Biochemist: The target is the gliding motility lipoprotein GldH from Bacteroidota: MTNFLRLFFVVIGISLFSCDKNRVYDTYQTVPLVGWHKDSVMSFNLKNVDTITNYNLFINLRADQNYPYNNLFLETTISFPYGKEIVDTLEYKMAHPDGRLLGQGTGSLKESKLWLREEVRFPEQGQYTLKIKQLMRAQGEIEPLEYLPGITEIGVRIEQVTP

The starting nanobody, numbered sequentially along its chain, is: QVQLQESGGGLVQAGGSLRLSCAASGRTDEIQAMGWFRQAPGKEREFVAAIDFIFEAIKYVDSVKGRFTISRDNSKNTVYLEMNSLKPEDTAVYYCGASTGNLRNLRQLKGYKYWGQGTQVTVSS

Predicted complex (target, then binder):
């Protein structure tokens, strides 16, 4: 009994120390209560990356029950130190078929970790910038959605990939 | 538009080596990734190896790790697949694919918009 109980506590202790050690960047920016304006760019200066390690890149977001859509369209711009810019449009699912928000959390606030890129390198030495803006449009409307409600925070997370 | 031309296939005995080449032409400035896929008779096309031109990431399917090497030349318009220690189960038509869009994961067949004609690799026992 005593030796088994000691082994059990050691295993639990190791599990508790094995949290989030692959994180190298994890930063949020707050979205104003009025909503995420169509011209508002959330800009992230990426840090703690080298040119030889593989990384996983994520967009994190926090949403409340005021988010009224089943999807989210984002534009990302990645600016490289030597001047290259890569612009992409991304679509993410935000809700179950019944309208309940996806993501983790108890109560009204849900956190989602959205894949951006898997197992990539940062091959240029210097400062990278990741910019994110919302591209939502009301269904069938010509005009862009001026203020997107229900997103409270948007963030960028980078994890290193261990061999 | 992008055109891809594979070469370097052939017949080889088990344990042998081949080097495949894929030359891209046309609007090559739009290419963000290139990869090798293979299709054995009666099977679906499967991922083999890929390289990301933007972030310079390289990926392999587990069954070829340590045996195959993907590389890109200095011109950035040609990728190679160096295949060593070939096995009969490597027998397939090898296709080169290229993507001009964001790929979350280089292994995803759907993200490759442009394809070459394929080159046959046959590994005899």
């Amino acid at each position: 009994m005593t030796n088994f109980l000691r082994l059990f506590f050691v295993v639990i202790g190791i599990s508790l120390f094995s949290c989030d050690k692959n994180r190298v960047y994890d930063t949020y920016q707050t979205v104003p209560l009025v909503g995420w304006h169509k011209d508002s760019v959330m800009s992230f200066n990426l840090k703690n990356v080298d040119t030889i390690t593989n990384y996983n890149l994520f967009i994190n977001l926090r949403a409340d029950q005021n988010y009224p859509y089943n999807n989210l369209f984002l534009e990302t711009t990645i600016s490289f130190p030597y001047g290259k810019e890569i612009v992409d449009t991304l679509e993410y699912k935000m809700a179950h078929p019944d309208g309940r928000l996806l993501g983790q959390g108890t109560g009204s606030l849900k956190e989602s970790k959205l894949w951006l890129r898997e197992e990539v390198r940062f091959p240029e030495q210097g400062q990278y910038t990741l910019k994110i803006k919302q591209l939502m449009r009301a269904q069938g409307e010509i005009e862009p959605l001026e203020y997107l409600p229900g997103i409270t925070e948007i963030g960028v997370r980078i994890e290193q990939v261990t061999p | 538009q992008v055109q891809l031309q594979e070469s370097g296939g052939g017949l080889v005995q088990a344990g042998g080596s081949l080097r495949l080449s894929c030359a891209a032409s046309g609007r090559t400035d739009e290419i963000q990734a290139m990869g090798w896929f293979r299709q054995a008779p009666g099977k679906e096309r499967e991922f083999v190896a890929a390289i990301d031109f933007i972030f310079e990431a390289i990926k392999y399917v587990d069954s070829v790790k340590g045996r195959f090497t993907i590389s890109r030349d200095n011109s950035k318009n040609t990728v190679y697949l160096e295949m060593n220690s070939l096995k009969p189960e490597d027998t397939a038509v090898y296709y080169c694919g290229a993507s001009t869009g964001n790929l979350r994961n280089l292994r995803q067949l759907k993200g490759y918009k442009y394809w070459g004609q394929g080159t046959q690799v046959t590994v005899s026992s």

Structural biologist: Every structure here, and every gain, loss or tie in binding, is computed rather than measured.

Biochemist: What verdict would you give K110P for binding the target?

Structural biologist: Unfavourable; predicted binding goes down. The binder's K110, in CDR3, has no steady target contact, yet with proline there the complex cannot be modelled confidently. Proline may restrict the loop's shape, but the contacts offer no explanation.

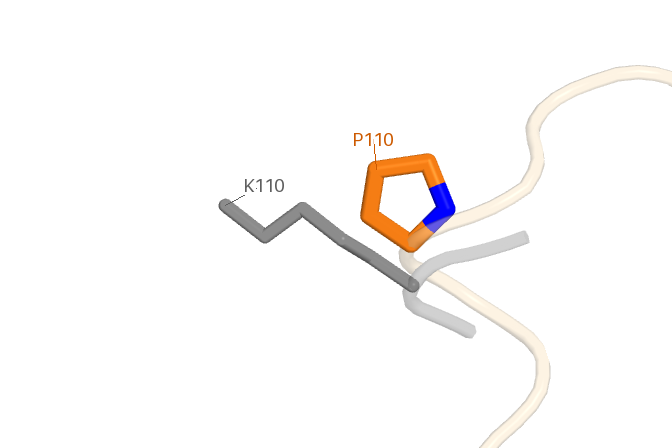
K110P is shown with the old side chain gray and the new one orange; target residues, blue in close-ups, are too distant to appear here. Throughout, dashed lines are the polar contacts of just the one model drawn; the text counts only contacts that most of the models share.

Biochemist: Should D52S be considered a downgrade from the incumbent, our best design so far?

Structural biologist: Yes, a large predicted downgrade. The binder's D52, in CDR2, forms a salt bridge with target R117, and the serine candidate has no reliable placement. Aspartate's charge and short reach may both matter.

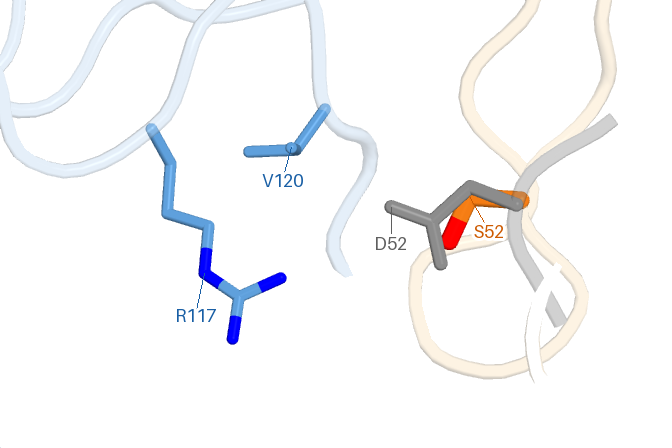
D52S is shown with target R117 and V120.

Biochemist: Does F55Y tend to improve or spoil binding?

Structural biologist: It tends to spoil it in the predictions. F55, in CDR2, rests against target I78, F80, R117, V120 and R121. With tyrosine, the binding arrangement becomes uncertain. The added hydroxyl may be awkward to accommodate on this largely hydrophobic patch.

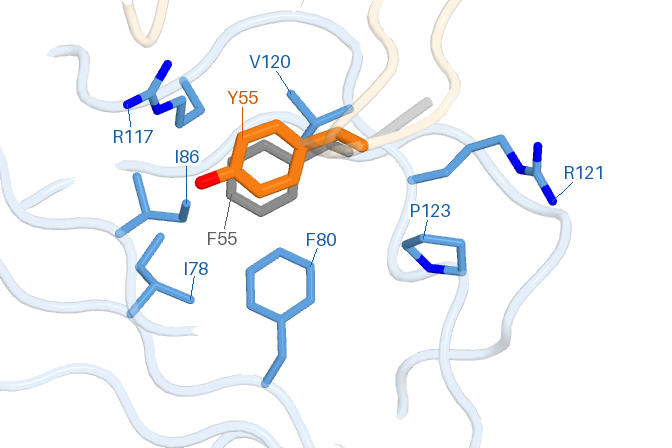
F55Y is shown with target residues including I78, F80, R117 and V120.

Biochemist: What is your verdict on N105S?

Structural biologist: Strongly favourable; predicted binding goes up sharply, and this candidate becomes the incumbent. At this CDR3 position, both side chains hydrogen-bond to target E118, but serine also packs against it. Meanwhile, binder N102 trades its hydrogen bond to target R117 for bonds to D88 and the backbone of T89. The smaller residue may let the loop settle more snugly.

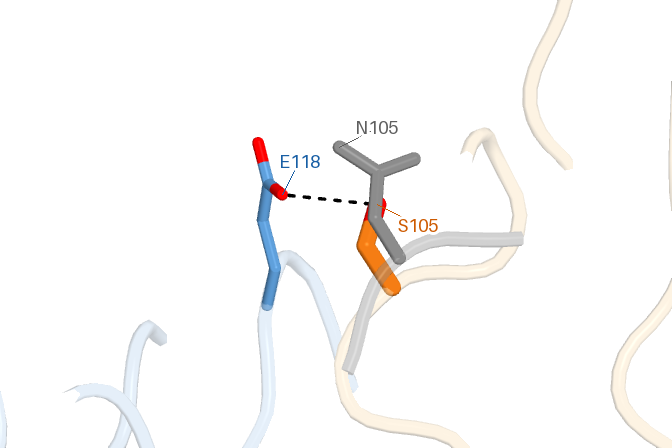
N105S is shown with target E118.

Biochemist: Is I54Y a downgrade from that incumbent?

Structural biologist: No, a predicted upgrade, and it is carried forward. Either residue at this CDR2 position touches target F80, K84 and I86, though the broad ring may cover them better. Binder F55 shifts a contact from target I78 to I86. Binder S105 loses its hydrogen bond to target E118, so that bond seems dispensable.

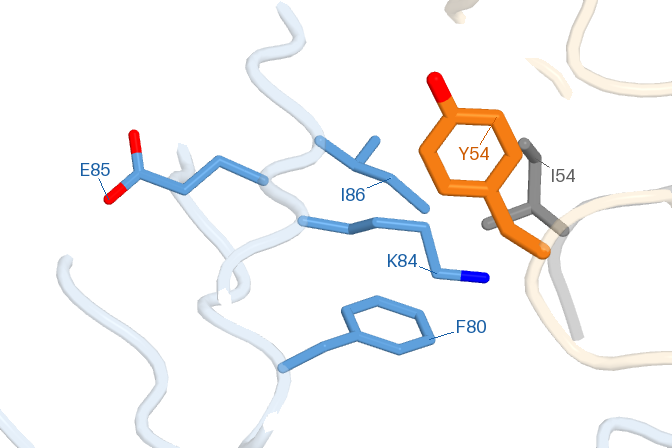
I54Y is shown with target F80, K84, E85 and I86.

Biochemist: Does Q32N+L103W tend to improve or spoil binding?

Structural biologist: It is predicted to spoil it. In CDR1, N32 loses the contact glutamine makes with target I86. In CDR3, W103 lies against target R117 and V120, but L103's backbone hydrogen bond to R117 disappears. Binder Y54 also leaves target F80, although binder F55, E56 and A57 gain contacts. Added contacts need not mean a better fit, and neither substitution can be blamed alone.

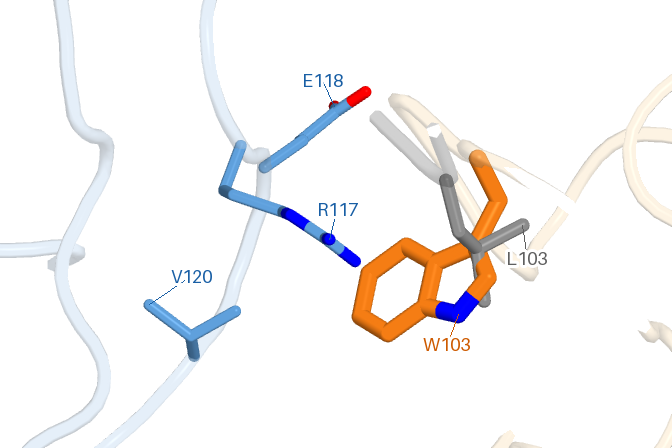
L103W is shown with target R117, E118 and V120.

Biochemist: What verdict would you give D52E+Y54L?

Structural biologist: Very unfavourable; predicted binding falls steeply. In the incumbent, D52 only grazes target R117, while Y54 covers target F80, K84 and I86. The candidate finds no convincing position. Glutamate keeps the charge but adds length, and leucine removes the ring; either could be responsible.

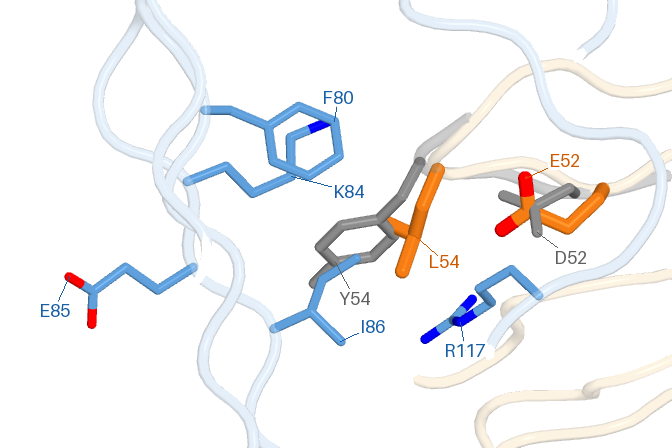
D52E+Y54L is shown with target F80, K84, E85, I86 and R117.

Biochemist: Should Q32E count as a downgrade?

Structural biologist: No, essentially a lateral move in predicted binding, so Q32 stays. Glutamate keeps the contact with target I86 and adds a salt bridge to R117, but it also approaches the target's negatively charged D88. Attraction and repulsion plausibly cancel.

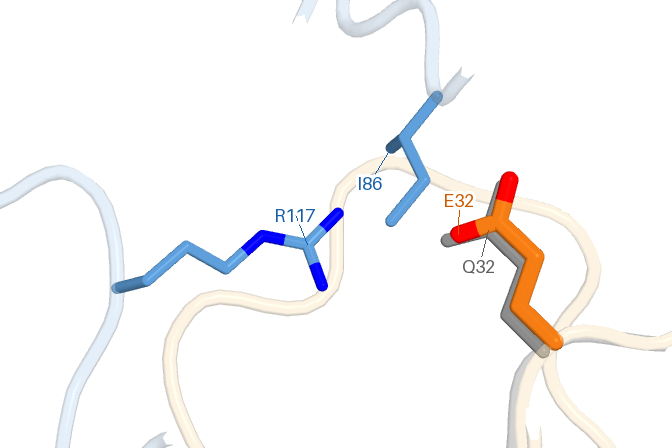
Q32E is shown with target I86 and R117.

Biochemist: Does A57S+N102Y tend to improve or spoil binding?

Structural biologist: It is predicted to improve it, and both substitutions join the incumbent. In CDR2, A57 hardly reaches target E119 and V120, whereas serine hydrogen-bonds to the backbone of E119 and R121. In CDR3, Y102 gives up asparagine's hydrogen bonds to target D88 and T89, but spreads across D88, L90, L116 and R117 and bonds to the L116 backbone. Both new hydroxyls offer partners for the target's backbone, and the ring adds nonpolar surface, but the credit cannot be divided.

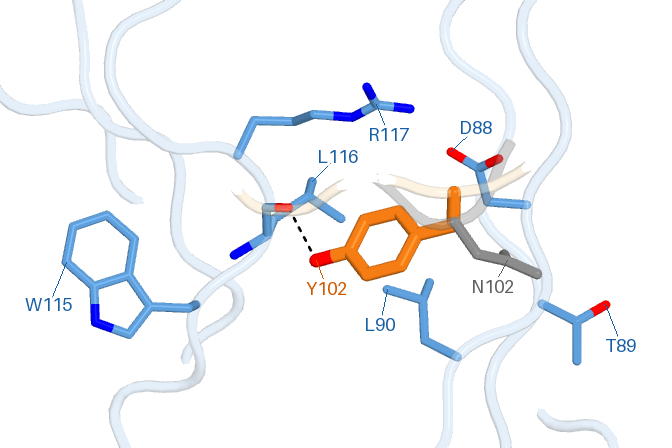
N102Y is shown with target residues including D88, L90, L116 and R117.

Biochemist: What is the verdict on R104G?

Structural biologist: Neutral; predicted binding is flat, and R104 stays. This CDR3 arginine leans on target W115 and forms a salt bridge with E118. Glycine loses both interactions, yet keeps the backbone-to-backbone hydrogen bond with E118 and adds one with target L116. Elsewhere, binder Q32 and F55 gain contacts while S57 and Y102 lose some. The main chain may matter more here than the side chain.

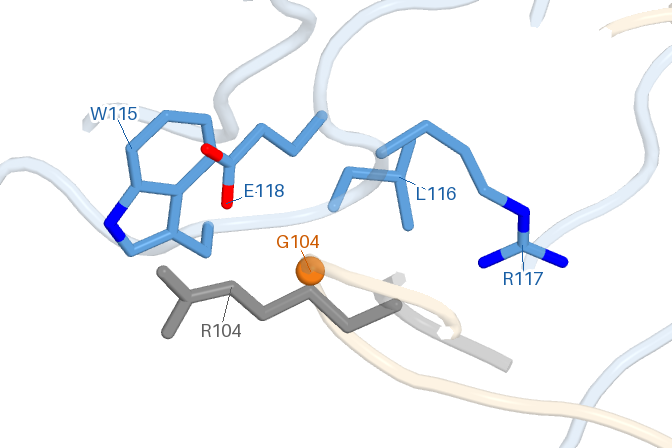
R104G is shown with target W115, L116, R117 and E118.

Biochemist: Would you consider S105D a downgrade from the incumbent?

Structural biologist: Yes, a severe one in the predictions. Binder S105 sits against target E118, whereas aspartate holds no steady target contact. A likely reason is repulsion between the two carboxylates.

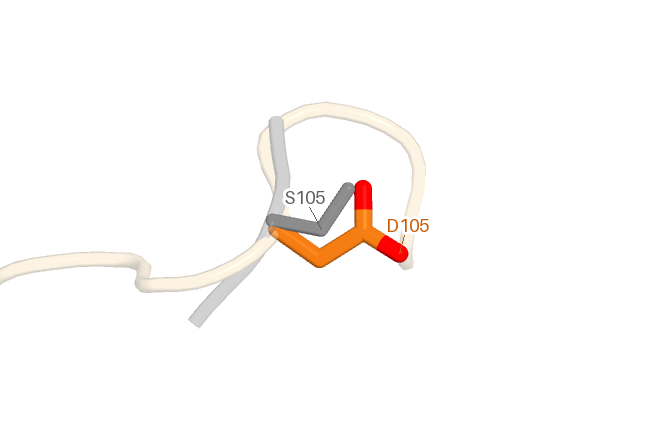
S105D is shown with the old binder laid onto the new pose and no target residue near enough to draw.

Biochemist: Does D52I+F55L tend to improve or spoil binding?

Structural biologist: It is expected to spoil it badly. The incumbent's D52 only brushes target R117, but its F55 nestles among target F80, I86, R117, V120 and R121. No dependable complex emerges for the candidate. Leucine may fill that space poorly, though losing the aspartate could also account for the result.

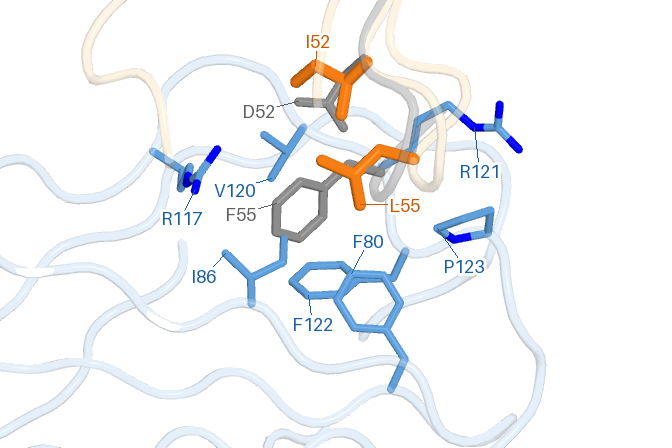
D52I+F55L is laid onto the earlier design's pose, with target residues including F80, I86, R117 and V120.

Biochemist: What verdict would you give F55D?

Structural biologist: Strongly unfavourable; computed binding drops a long way, and the binder cannot be placed with confidence. The ring that meets target F80, I86 and V120 gives way to a short, charged group. That probably sacrifices packing and makes the side chain costly to withdraw from water.

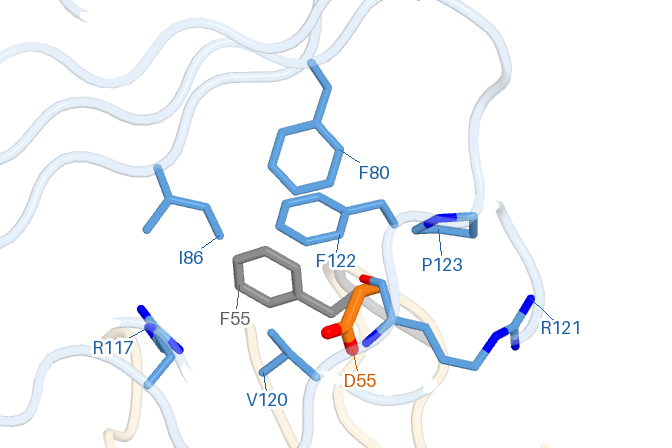
F55D is laid onto the earlier design's pose, with target residues including F80, I86, V120 and R121.

Biochemist: Is F55Y+S105T a downgrade?

Structural biologist: Yes, a predicted downgrade, which the contacts do not explain. Binder Y55 touches the same target residues as phenylalanine, and binder T105 still meets target E118. F55Y is also unfavourable alone in the starting design, so it is a reasonable suspect, while threonine's own effect is unresolved.

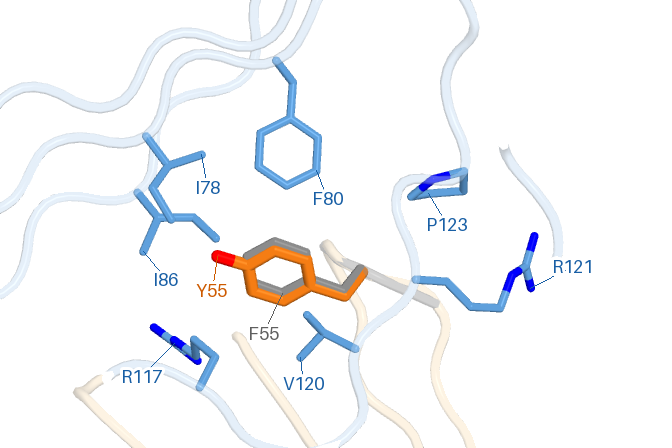
F55Y is shown with target residues including F80, I86, R117, V120 and R121.

Biochemist: Does Y54M+L103N tend to improve or spoil binding?

Structural biologist: It seems to do neither in the predictions, so the incumbent stands. Binder M54 keeps tyrosine's packing with target K84 and I86 and its backbone hydrogen bond to K84, but misses F80. Binder N103 loses the backbone bond to target R117. Binder S57 also loses its bonds to the target backbone, while binder K59 gains one at E119. Methionine may be an adequate hydrophobic stand-in, at least in this pairing.

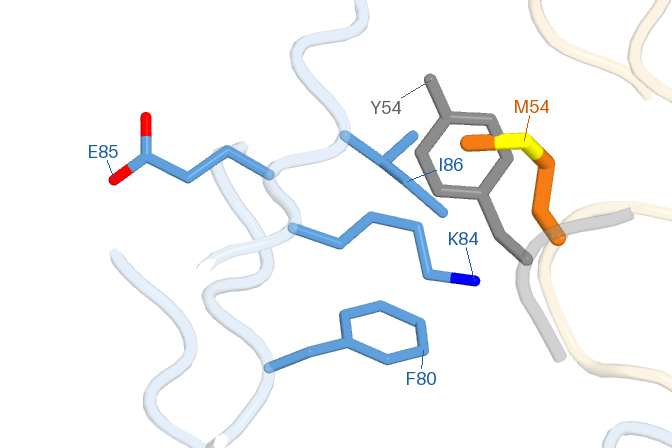
Y54M is shown with target F80, K84, E85 and I86.

Biochemist: What is your verdict on G101S?

Structural biologist: Neutral; modelled binding is flat, and G101 stays. Either residue at this CDR3 position merely skims target D88, which may be why the change matters little. Binder K59 gains a hydrogen bond to the target's N54, while binder S57 loses its bond to the target's E119 backbone.

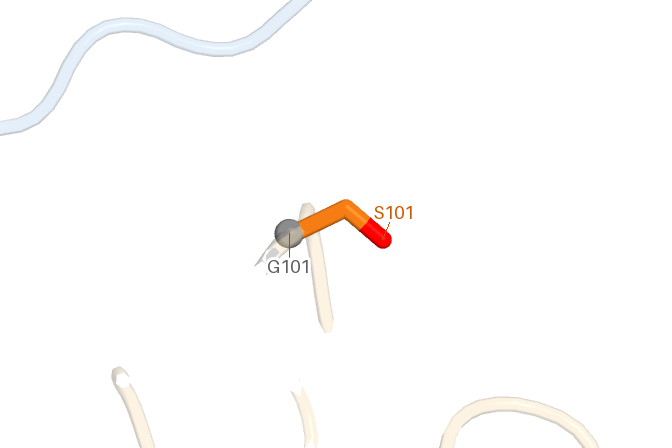
G101S is shown with no target residue close enough to draw.

Biochemist: Should S57N+Y102V be considered a downgrade?

Structural biologist: Yes, predicted binding declines. Binder N57 keeps the hydrogen bond to the target backbone at E119 but loses the one at R121. Binder V102 still touches target D88, L90 and R117, but no longer reaches L116, and binder L103 loses its backbone bond to R117. New polar contacts from binder Q32, D52 and V102 apparently do not compensate. Since both positions change together, their shares remain unknown.

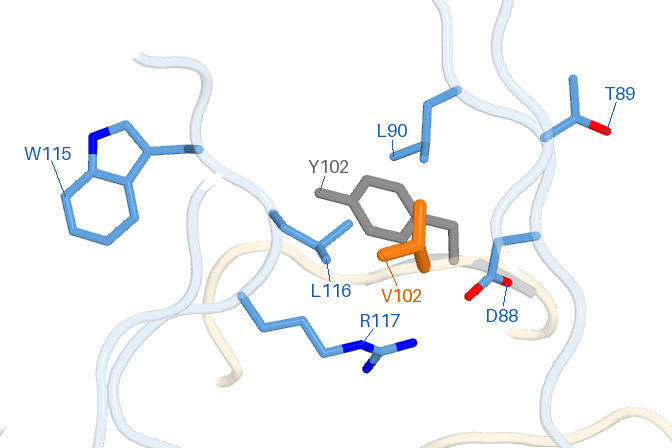
Y102V is shown with target residues including D88, L90, L116 and R117.

Biochemist: Does Y54D+L103P tend to improve or spoil binding?

Structural biologist: It is predicted to spoil it severely. Binder D54 gains a salt bridge with target K84 but leaves F80. Binder P103 loses the backbone hydrogen bond to target R117; proline lacks an amide hydrogen and may also distort the loop. Despite new hydrogen bonds elsewhere, binder R104 loses its salt bridge to target E118, and binder S57 its bond to target R121. Either substitution could drive the decline.

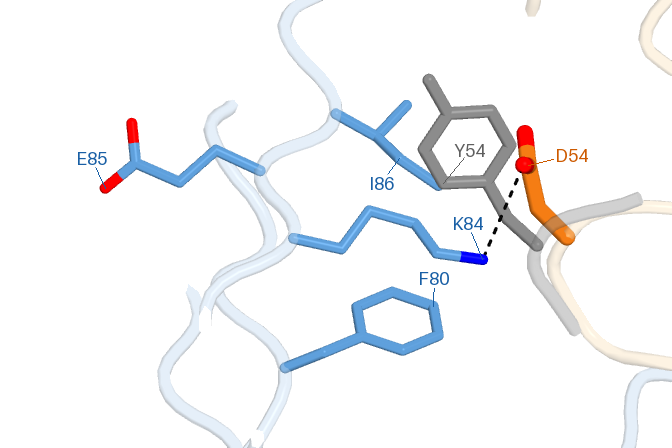
Y54D is shown with target F80, K84, E85 and I86.

Biochemist: Which design comes out best overall?

Structural biologist: The one carrying I54Y+A57S+N102Y+N105S. Its interface is confidently modelled, and its predicted binding is far better than the starting design's. Its sequence is: QVQLQESGGGLVQAGGSLRLSCAASGRTDEIQAMGWFRQAPGKEREFVAAIDFYFESIKYVDSVKGRFTISRDNSKNTVYLEMNSLKPEDTAVYYCGASTGYLRSLRQLKGYKYWGQGTQVTVSS

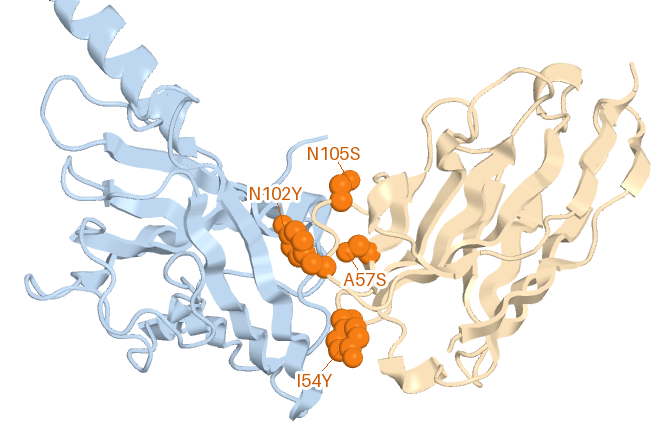
The final complex is shown with the target pale blue, the binder pale orange and the side chains that differ from the start as orange spheres.

Biochemist: What does this target want from a binder?

Structural biologist: The predictions favour hydrophobic packing on the target's strands, combined with hydrogen bonds to its backbone. In CDR2, they favour phenylalanine at 55, against target F80, I86 and V120, and a large uncharged residue at 54, with tyrosine best supported. They also favour keeping binder D52 despite its slight contact, since every candidate replacing it fares much worse, though only serine is tried alone.

Binder S57 and Y102 are favoured as a pair, with serine reaching the target backbone at E119 and R121 and tyrosine covering target L90 and L116. In CDR3, positions 103 and 104 supply backbone bonds to target R117 and E118 and tolerate some side-chain changes, while 105 does best with small, neutral serine.

The predictions argue against a hydroxyl or a negative charge at binder position 55, an acid at 105 and proline at 110. With less certainty, because those substitutions come in pairs, they also discourage aspartate at 54 and proline or tryptophan at 103.